The site on the bacterial translation repressor RelE posed a mixed chemical problem. It was a largely helical surface on which exposed hydrophobic side chains lay among glutamates and basic residues, so an antibody had to cover the greasy parts without stranding the charges beside them.

Target sequence: MSYTVVLTNPAKKQIRKLPRSVQEQIIFMLEGLSEDPRPYHSTKLVGHQTAWRIKVGQYRVIYDIFDAELVVSVVRAAHRREVYR

Starting Fv: VH: EVQLQESGPGLAKPSQTLSLTCSVTGSSITDDRWNWIRKFPGNKLEYMGYISDSGRTYYNPSLKSQISITRDTSKNHYYLQLNSVTTEDTATYYCARLASGRVTPDVWGTGTTVTVSS VL: DIVLTQSPASLPVSLGQRATISCRASKSLEEFGFYMLHWYQQKPGQPPKPLIYLASILASGVPARFSGSGSGTDFTLNIHPVEEEDAATYYCQHRFFRDTTFGGGTKLEIK

Here is the predicted structure of the unmutated complex.
């Protein structure tokens, strides 16, 4: 089963601000999610029905998995210390 | 430090099966994605397919009835078979690595030329 | 089924001048907010060598006289100033997921 991976407009904007090497790694990881939305290095977010996280260096990618629709929706990509604004 | 080297018969006859080997040093073929690409006379490139780190394969639809990509992890080799070749399969064949975390292949072999003729 | 059309097929250029190579895609190459279009250089007797990733990012070790631009379906590789070592065939390539397609190539020749 193959999932359709989509990005929200905010997630696209966030990813474009990241370092070039991180952007490339995220593209690679997103391609992988279409075949396996729950790779062994991903983490389900506690308290959420559909939300998952993957680490890319110092950065985190947050996405929702919708198994019935075969959709992965990437909703956020940011440095792990994003709370400092 | 990662090196790839193709080897093959040099010549093949129409209707035969073409078998090529890619020998990999400096990295394990159980990592990354391992590709075959060929260049025709006239300098056109054609992507043929890959074998992944897990051993899953993908083949260009134009070749799917002819192509097989396999590996031998103990030798750190991966292979191309192309069945029922014709003179149109005359080309230089390259193996190439797509490293994890990259968007396009970064290391290529030097290529091996195969001529298919009667 | 994405088709990449390169022009020109052959490009003679004088040393020190600008070479401009075009790649046109049959549909938009935008995925995940990026253009999945790459450029390779292949000199005689050598394997292809990466030049540009994601339309505009220079590969490691590539001189700044190489640049890439474009969006959607229309992409350009520029070389300025052209040096003798740049005589090669240049390919654009699209890769996304399992799909990989090459352009027809442009042979750059020094006059």
């Amino acid at each position: 089963m193959s999932y359709t991976v989509v990005l929200t407009n905010p997630a696209k904007k966030q990813i474009r601000k990241l370092p070039r090497s991180v952007q490339e790694q995220i593209i690679f990881m997103l391609e992988g999610l279409s075949e396996d939305p729950r790779p062994y290095h991903s983490t389900k977010l506690v308290g959420h029905q559909t939300a998952w996280r993957i680490k890319v260096g110092q950065y985190r990618v947050i996405y929702d998995i919708f198994d019935a629709e075969l959709v992965v929706s990437v909703v956020r990509a940011a440095h792990r210390r994003e709370v400092y604004r | 430090e990662v090196q790839l080297q193709e080897s093959g018969p040099g010549l093949a006859k129409p209707s035969q099966t073409l078998s090529l080997t890619c020998s990999v040093t400096g990295s394990s073929i159980t990592d990354d994605r391992w590709n075959w690409i060929r260049k025709f006379p006239g300098n056109k490139l054609e992507y043929m397919g890959y074998i992944s780190d897990s051993g899953r394969t993908y083949y260009n639809p134009s070749l799917k009835s002819q192509i097989s990509i396999t590996r031998d992890t103990s030798k750190n080799h991966y292979y191309l078979q192309l069945n029922s070749v014709t003179t149109e399969d005359t080309a230089t064949y390259y193996c190439a690595r797509l490293a994890s975390g990259r968007v396009t292949p970064d290391v290529w072999g030097t290529g091996t030329t195969v001529t298919v003729s009667s | 089924d994405i088709v990449l059309t390169q022009s020109p097929a052959s490009l003679p250029v004088s040393l020190g001048q600008r070479a401009t190579i075009s790649c046109r895609a049959s549909k938009s190459l935008e995925e995940f907010g990026f253009y999945m279009l790459h450029w390779y250089q292949q000199k005689p007797g050598q394997p292809p060598k990466p030049l540009i990733y994601l339309a505009s990012i220079l590969a490691s070790g590539v001189p700044a006289r190489f640049s890439g631009s474009g969006s959607g379906t229309d992409f350009t590789l520029n070389i300025h100033p052209v040096e003798e070592e740049d005589a090669a065939t240049y390919y654009c390539q699209h890769r996304f997921f399992r799909d990989t397609t090459f352009g027809g190539g442009t042979k750059l020749e020094i006059k």

Every structure and every verdict on binding here came from computation, not measurement. Numbering is sequential along each chain, and residues without a VH or VL label are the target's. Each variant was built on the template, the best design up to that point, and compared with it.

In the starting model, VL F32 lay against V5, L7 and L30, VL F34 against I15, Q23 and I27, and the backbone of VL G33 hydrogen-bonded to R16. VH R102 and VL R95 formed salt bridges with E24 and E31, respectively.

The VL R98->K variant showed better predicted binding and became the template. Arginine and lysine alike only grazed E35 from this CDR-L3 position. The positive charge was kept near the glutamate, but the contacts did not explain the gain.

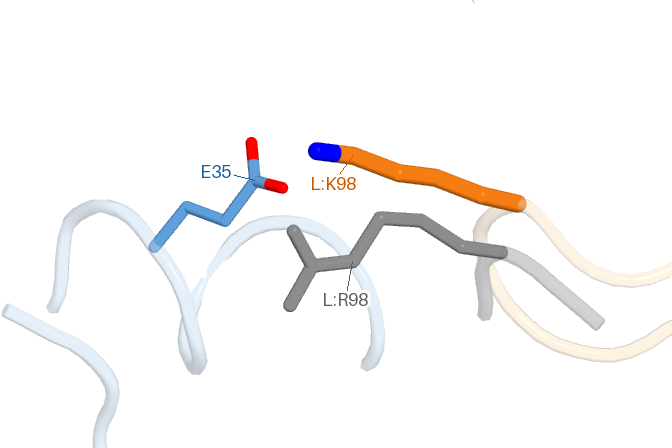
VL R98->K beside target E35, with the old side chain in gray, the new one in orange and the target in blue. In every panel, a dashed line is a polar contact in that particular model; a bond that most other predictions lack is treated as absent in the text.

With VL R95->S, computed affinity worsened. The CDR-L3 arginine had formed a salt bridge with E31, which the short, neutral serine hardly reached, and VL F96 also lost its packing there. A new hydrogen bond from VL Y53 to E24 apparently could not replace the charge pair.

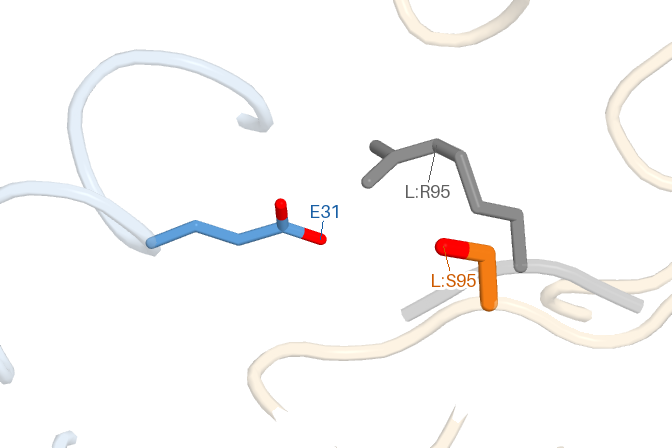
VL R95->S with target E31.

VH G101->A + VH R102->K was expected to lower affinity. In CDR-H3, alanine settled against Q25, where glycine had only skimmed the helix, while lysine gave up the arginine's salt bridge to E24. Charge alone did not preserve that pairing, though either mutation could have caused the decline.

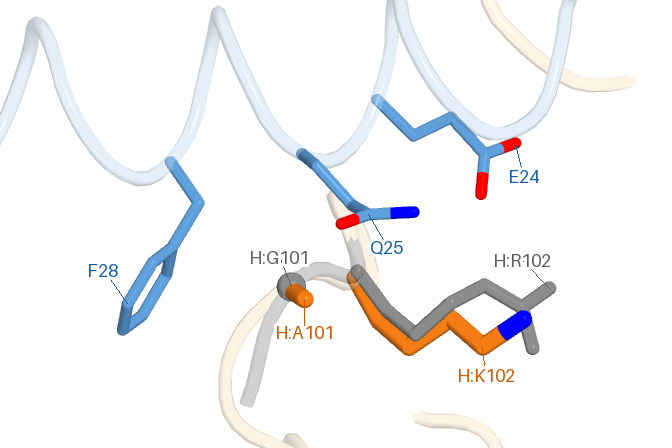
VH G101->A + VH R102->K with target E24, Q25 and F28.

For VL G33->Y + VL F34->Y, predicted affinity fell far below the template's. In CDR-L1, VL Y33 packed against K12 and R16 and hydrogen-bonded to the latter, but VL Y34 lost the phenylalanine's contact with I15. The pose shifted, separating VL F32 from V5 and VL L54 from I27. Added bulk or polarity may have unseated the loop from its hydrophobic patch.

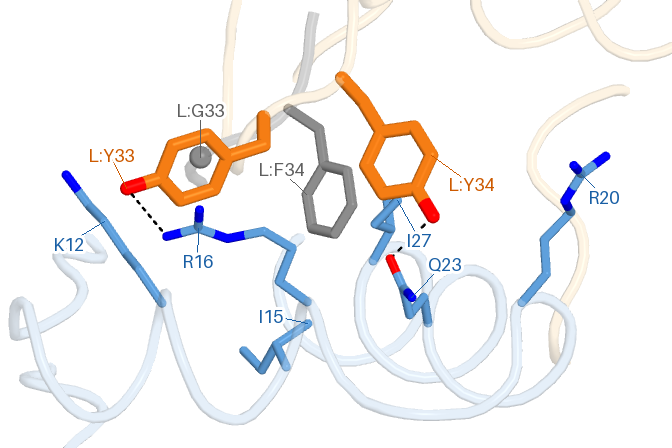
VL G33->Y + VL F34->Y with target K12, I15, R16, R20, Q23 and I27.

After VH S54->R + VL F97->T, modelled affinity was higher, and both mutations entered the template. The CDR-H2 arginine just reached Y40, where serine had made no lasting contact. In CDR-L3, threonine kept the backbone hydrogen bond and packing with E31 but let go of S34, while VL Y53 gained packing on E24. A small polar residue may suit this acidic edge, but neither mutation was tried alone.

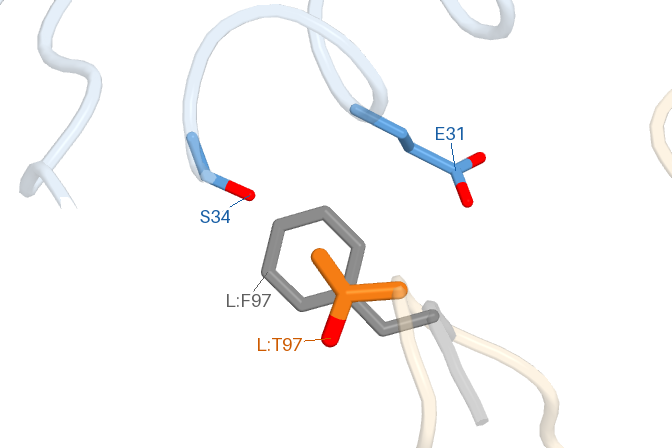
VL F97->T with target E31 and S34.

The VL Y35->D variant showed essentially unchanged predicted binding, so the template stayed. Neither residue at this CDR-L1 position engaged the target, which probably explained the tolerance. The salt bridge from VH R102 to E24, absent from the current template's model, reappeared without evident benefit.

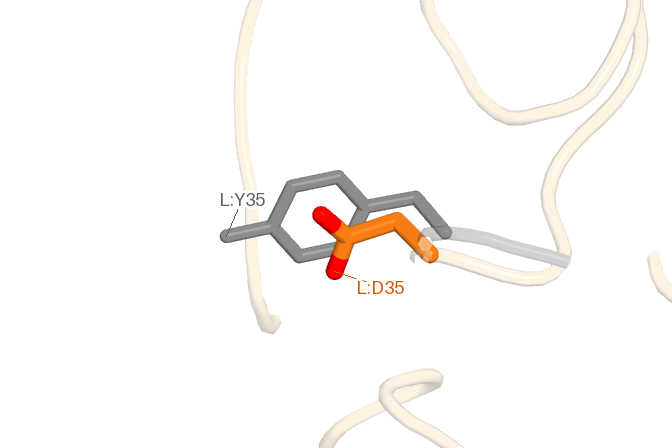
VL Y35->D, with no target residue close enough to draw.

With VL F96->V, computed affinity declined. The CDR-L3 ring had rested against E31, and valine scarcely touched it. Backbone hydrogen bonds from VH V103 to E24 and from VL T97 to E31 also disappeared, although VH R33 gained contacts with F28 and E31. The ring may have helped hold the surrounding loops in register.

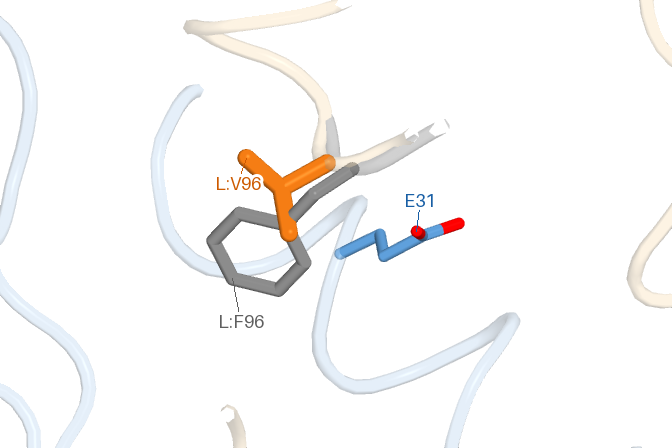
VL F96->V with target E31.

VH G101->P + VL I57->F was expected to weaken binding. Proline pressed against Q25, and the CDR-L2 phenylalanine lay on R20 as isoleucine had. The pose moved, pulling VH V103 off E24 and VL F32 off V5, while VH R33 met F28 and E31. Proline's restricted backbone was a plausible cause, but the larger ring could have contributed.

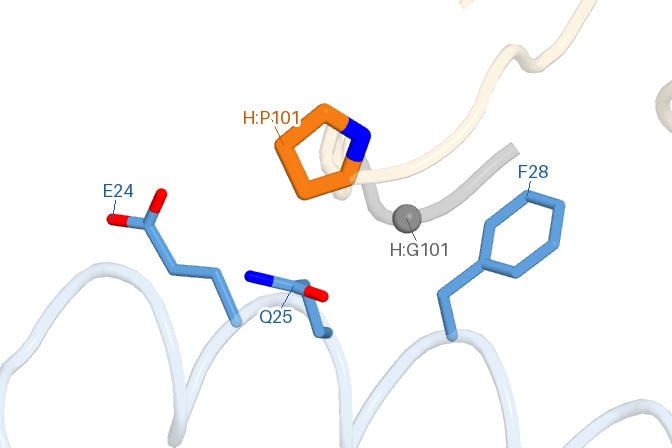
VH G101->P with target E24, Q25 and F28.

For VH I29->V, predicted affinity roughly matched the template's, and the mutation was not kept. This CDR-H1 position made no steady contact before or after losing a methyl group. Again VH R102 regained its salt bridge to E24 without a clear advantage.

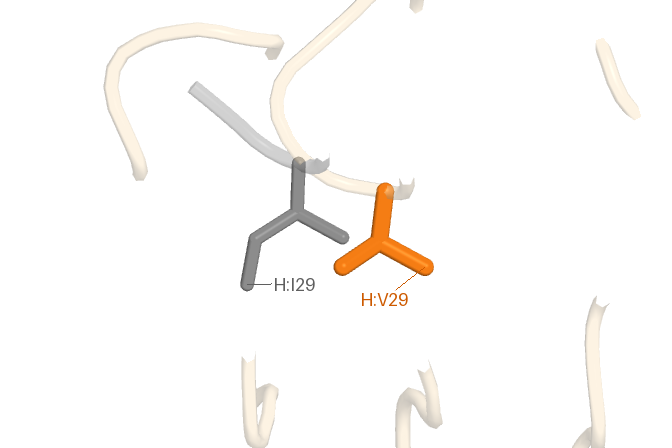
VH I29->V, with no target residue near enough to show.

After VH G101->A + VL G33->H, modelled affinity was far lower. The glycines had sat lightly against the target, VH G101 by E24, Q25 and F28, and VL G33 by R16. The variant could not be placed reliably, so its contacts were unreadable. Crowding or lost backbone freedom in either loop was possible.

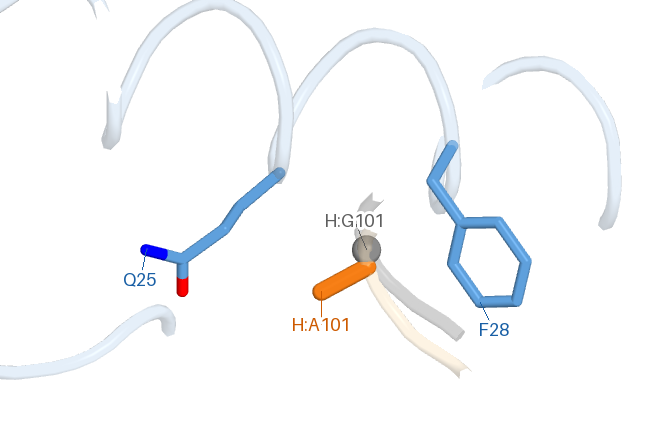
VH G101->A with target Q25 and F28.

The VH G101->I + VL F32->Q variant showed much poorer predicted binding. It too lacked a trustworthy pose. VL F32 had covered V5, L7, L30 and E31, a mostly hydrophobic surface ill suited to a polar amide, while isoleucine brought a branched side chain close to the helix. Their effects could not be separated.

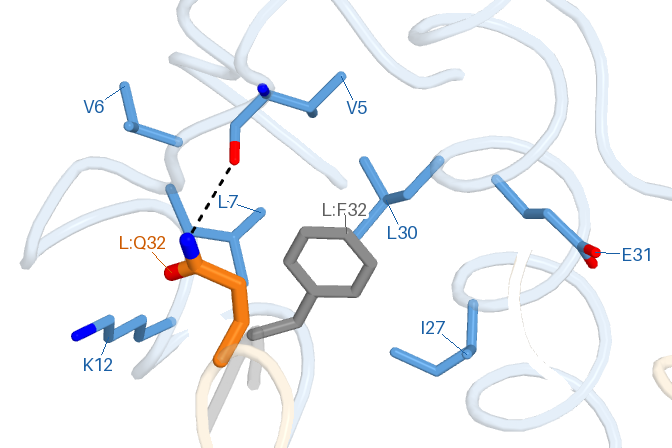
VL F32->Q with target V5, V6, L7, K12, I27, L30 and E31.

With VL F34->V + VL T97->H, computed affinity worsened sharply. Valine kept I27 but no longer reached I15 or Q23, whereas histidine preserved threonine's contacts with E31. The pose shifted and VL L54 left I27, though salt bridges formed from VL E30 to R16 and from VH R102 to E24. The contacts pointed to the missing ring as the likelier cause, without isolating it.

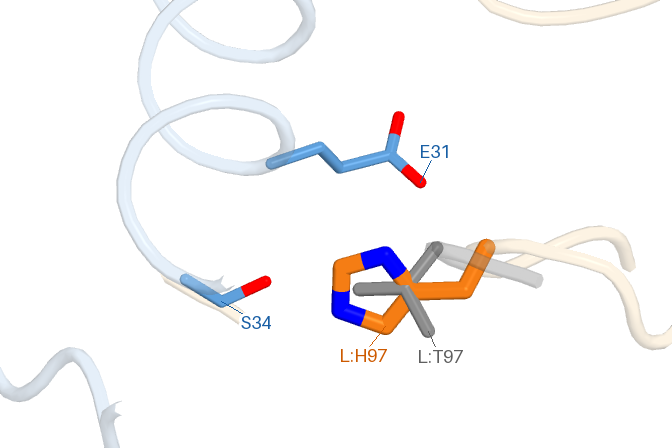
VL T97->H with target E31 and S34.

VH A99->V was expected to reduce affinity. The CDR-H3 alanine had brushed F28, and valine made no steady contact. VH V103 lost its hydrogen bond to E24 and its packing on I27, and VL T97 lost its hydrogen bond to E31. Despite new contacts from VL F32 and VL Y53, the branched residue seemed to have disturbed the seating of the loops.

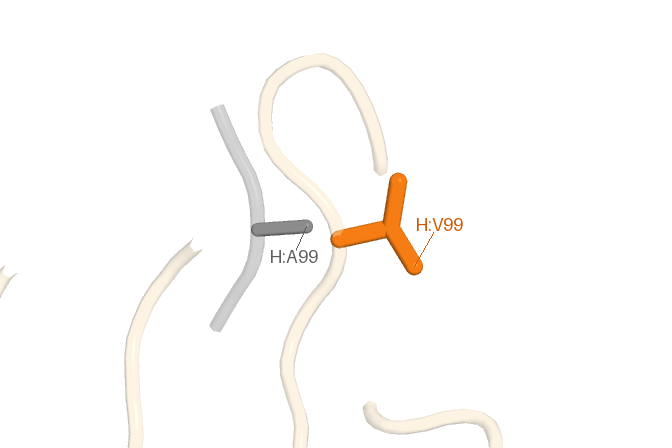
VH A99->V, with no target residue close enough to draw.

For VH S52->D + VL I57->N, predicted affinity rose above the template's, and both mutations were carried forward. The CDR-H2 position stayed clear of the target, asparagine packed on R20 as isoleucine had, and VL T97 lost its backbone hydrogen bond to E31. An amide may be a better neighbor for an exposed arginine, but the contacts neither explained the gain nor assigned it to one mutation.

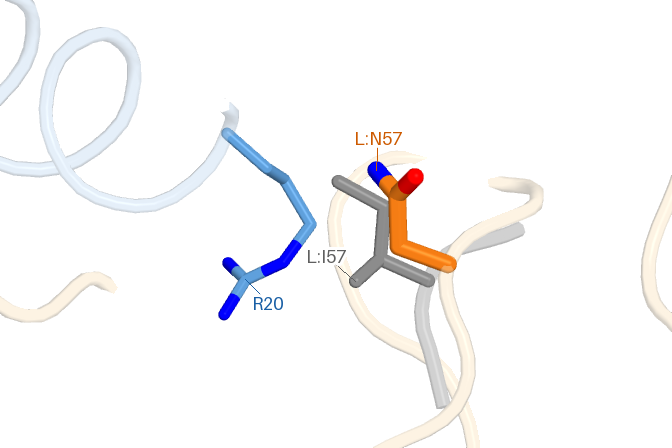
VL I57->N with target R20.

After VH G101->S + VL N57->V, modelled affinity was lower. Serine grazed E24 and Q25 but not F28, and valine stayed against R20. VH L98 gained packing on F28 and VL T97 recovered its hydrogen bond, so the contacts gave little reason for the decline. Losing either the glycine's flexibility or the asparagine's polarity might have been responsible.

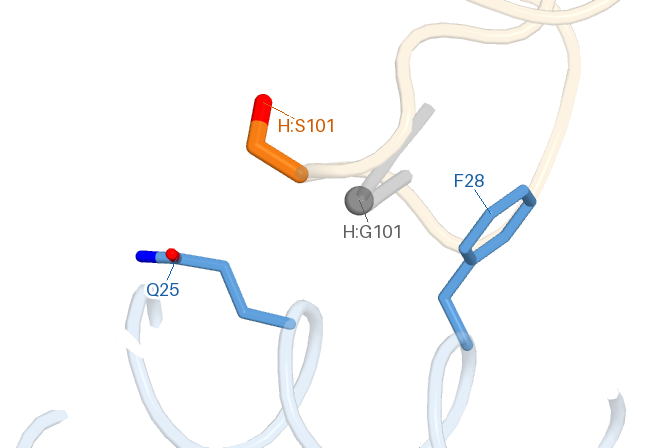
VH G101->S with target Q25 and F28.

The VL G33->L + VL N57->L variant showed far poorer predicted binding. VL L33 packed against L7, K12, I15 and R16, but the glycine's backbone hydrogen bond to R16 was gone. VL L57 remained on R20. As with tyrosine at VL 33, extra packing accompanied a large loss, suggesting that the loop needed glycine there, although the second mutation could have shared the blame.

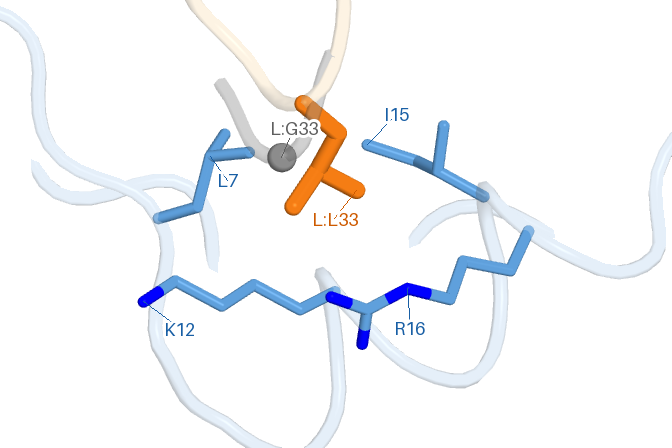
VL G33->L with target L7, K12, I15 and R16.

With VH S100->V, computed affinity was about the same, and the template was retained. Serine and valine both packed on F28 from CDR-H3, so a more hydrophobic side chain apparently added little.

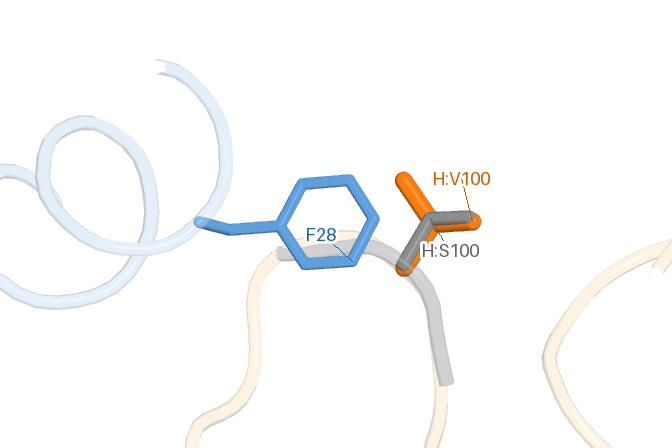
VH S100->V with target F28.

The best design combined VH S52->D + VH S54->R + VL I57->N + VL F97->T + VL R98->K. It was predicted to bind far better than the start, with a confidently modelled interface in which VL K98 now formed a salt bridge with E35.

Final Fv: VH: EVQLQESGPGLAKPSQTLSLTCSVTGSSITDDRWNWIRKFPGNKLEYMGYIDDRGRTYYNPSLKSQISITRDTSKNHYYLQLNSVTTEDTATYYCARLASGRVTPDVWGTGTTVTVSS VL: DIVLTQSPASLPVSLGQRATISCRASKSLEEFGFYMLHWYQQKPGQPPKPLIYLASNLASGVPARFSGSGSGTDFTLNIHPVEEEDAATYYCQHRFTKDTTFGGGTKLEIK

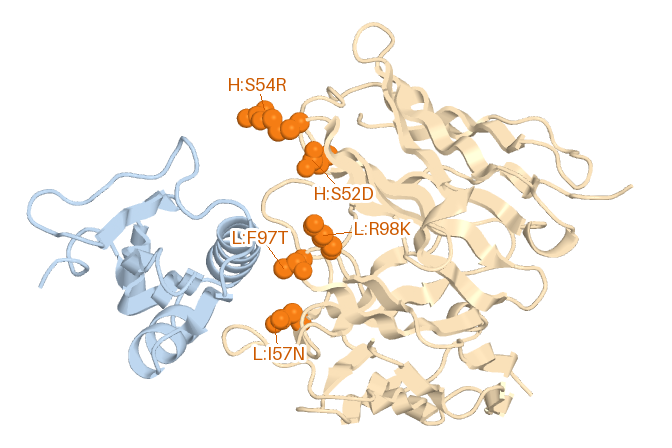
The final complex, with RelE in pale blue, the Fv in pale orange and side chains that differ from the start as orange spheres.

The predictions favored a binder that kept its hydrophobic core: phenylalanine at VL 32 over V5, L7 and L30, phenylalanine at VL 34 over I15, Q23 and I27, and VH V103, VL M36 and VL L54 gathered around I27. Along the acidic stretch, they favored VH R102 facing E24, VL R95 and VL F96 at E31, and VL K98 by E35. Single mutations supported those three VL choices most directly. Polar residues at VL 57 and VL 97 belonged to improved variants, though only in pairs with VH S52->D and VH S54->R, respectively.

The models argued against shortening VL R95 or VL F96, enlarging VH A99, or replacing either CDR-L1 phenylalanine. Every variant that replaced VL G33 or VH G101 also fared worse, always with a second mutation present, so glycine remained the safer choice at both. VH 29, VH 100 and VL 35 tolerated the substitutions tried, and added contacts alone were a poor guide to predicted affinity.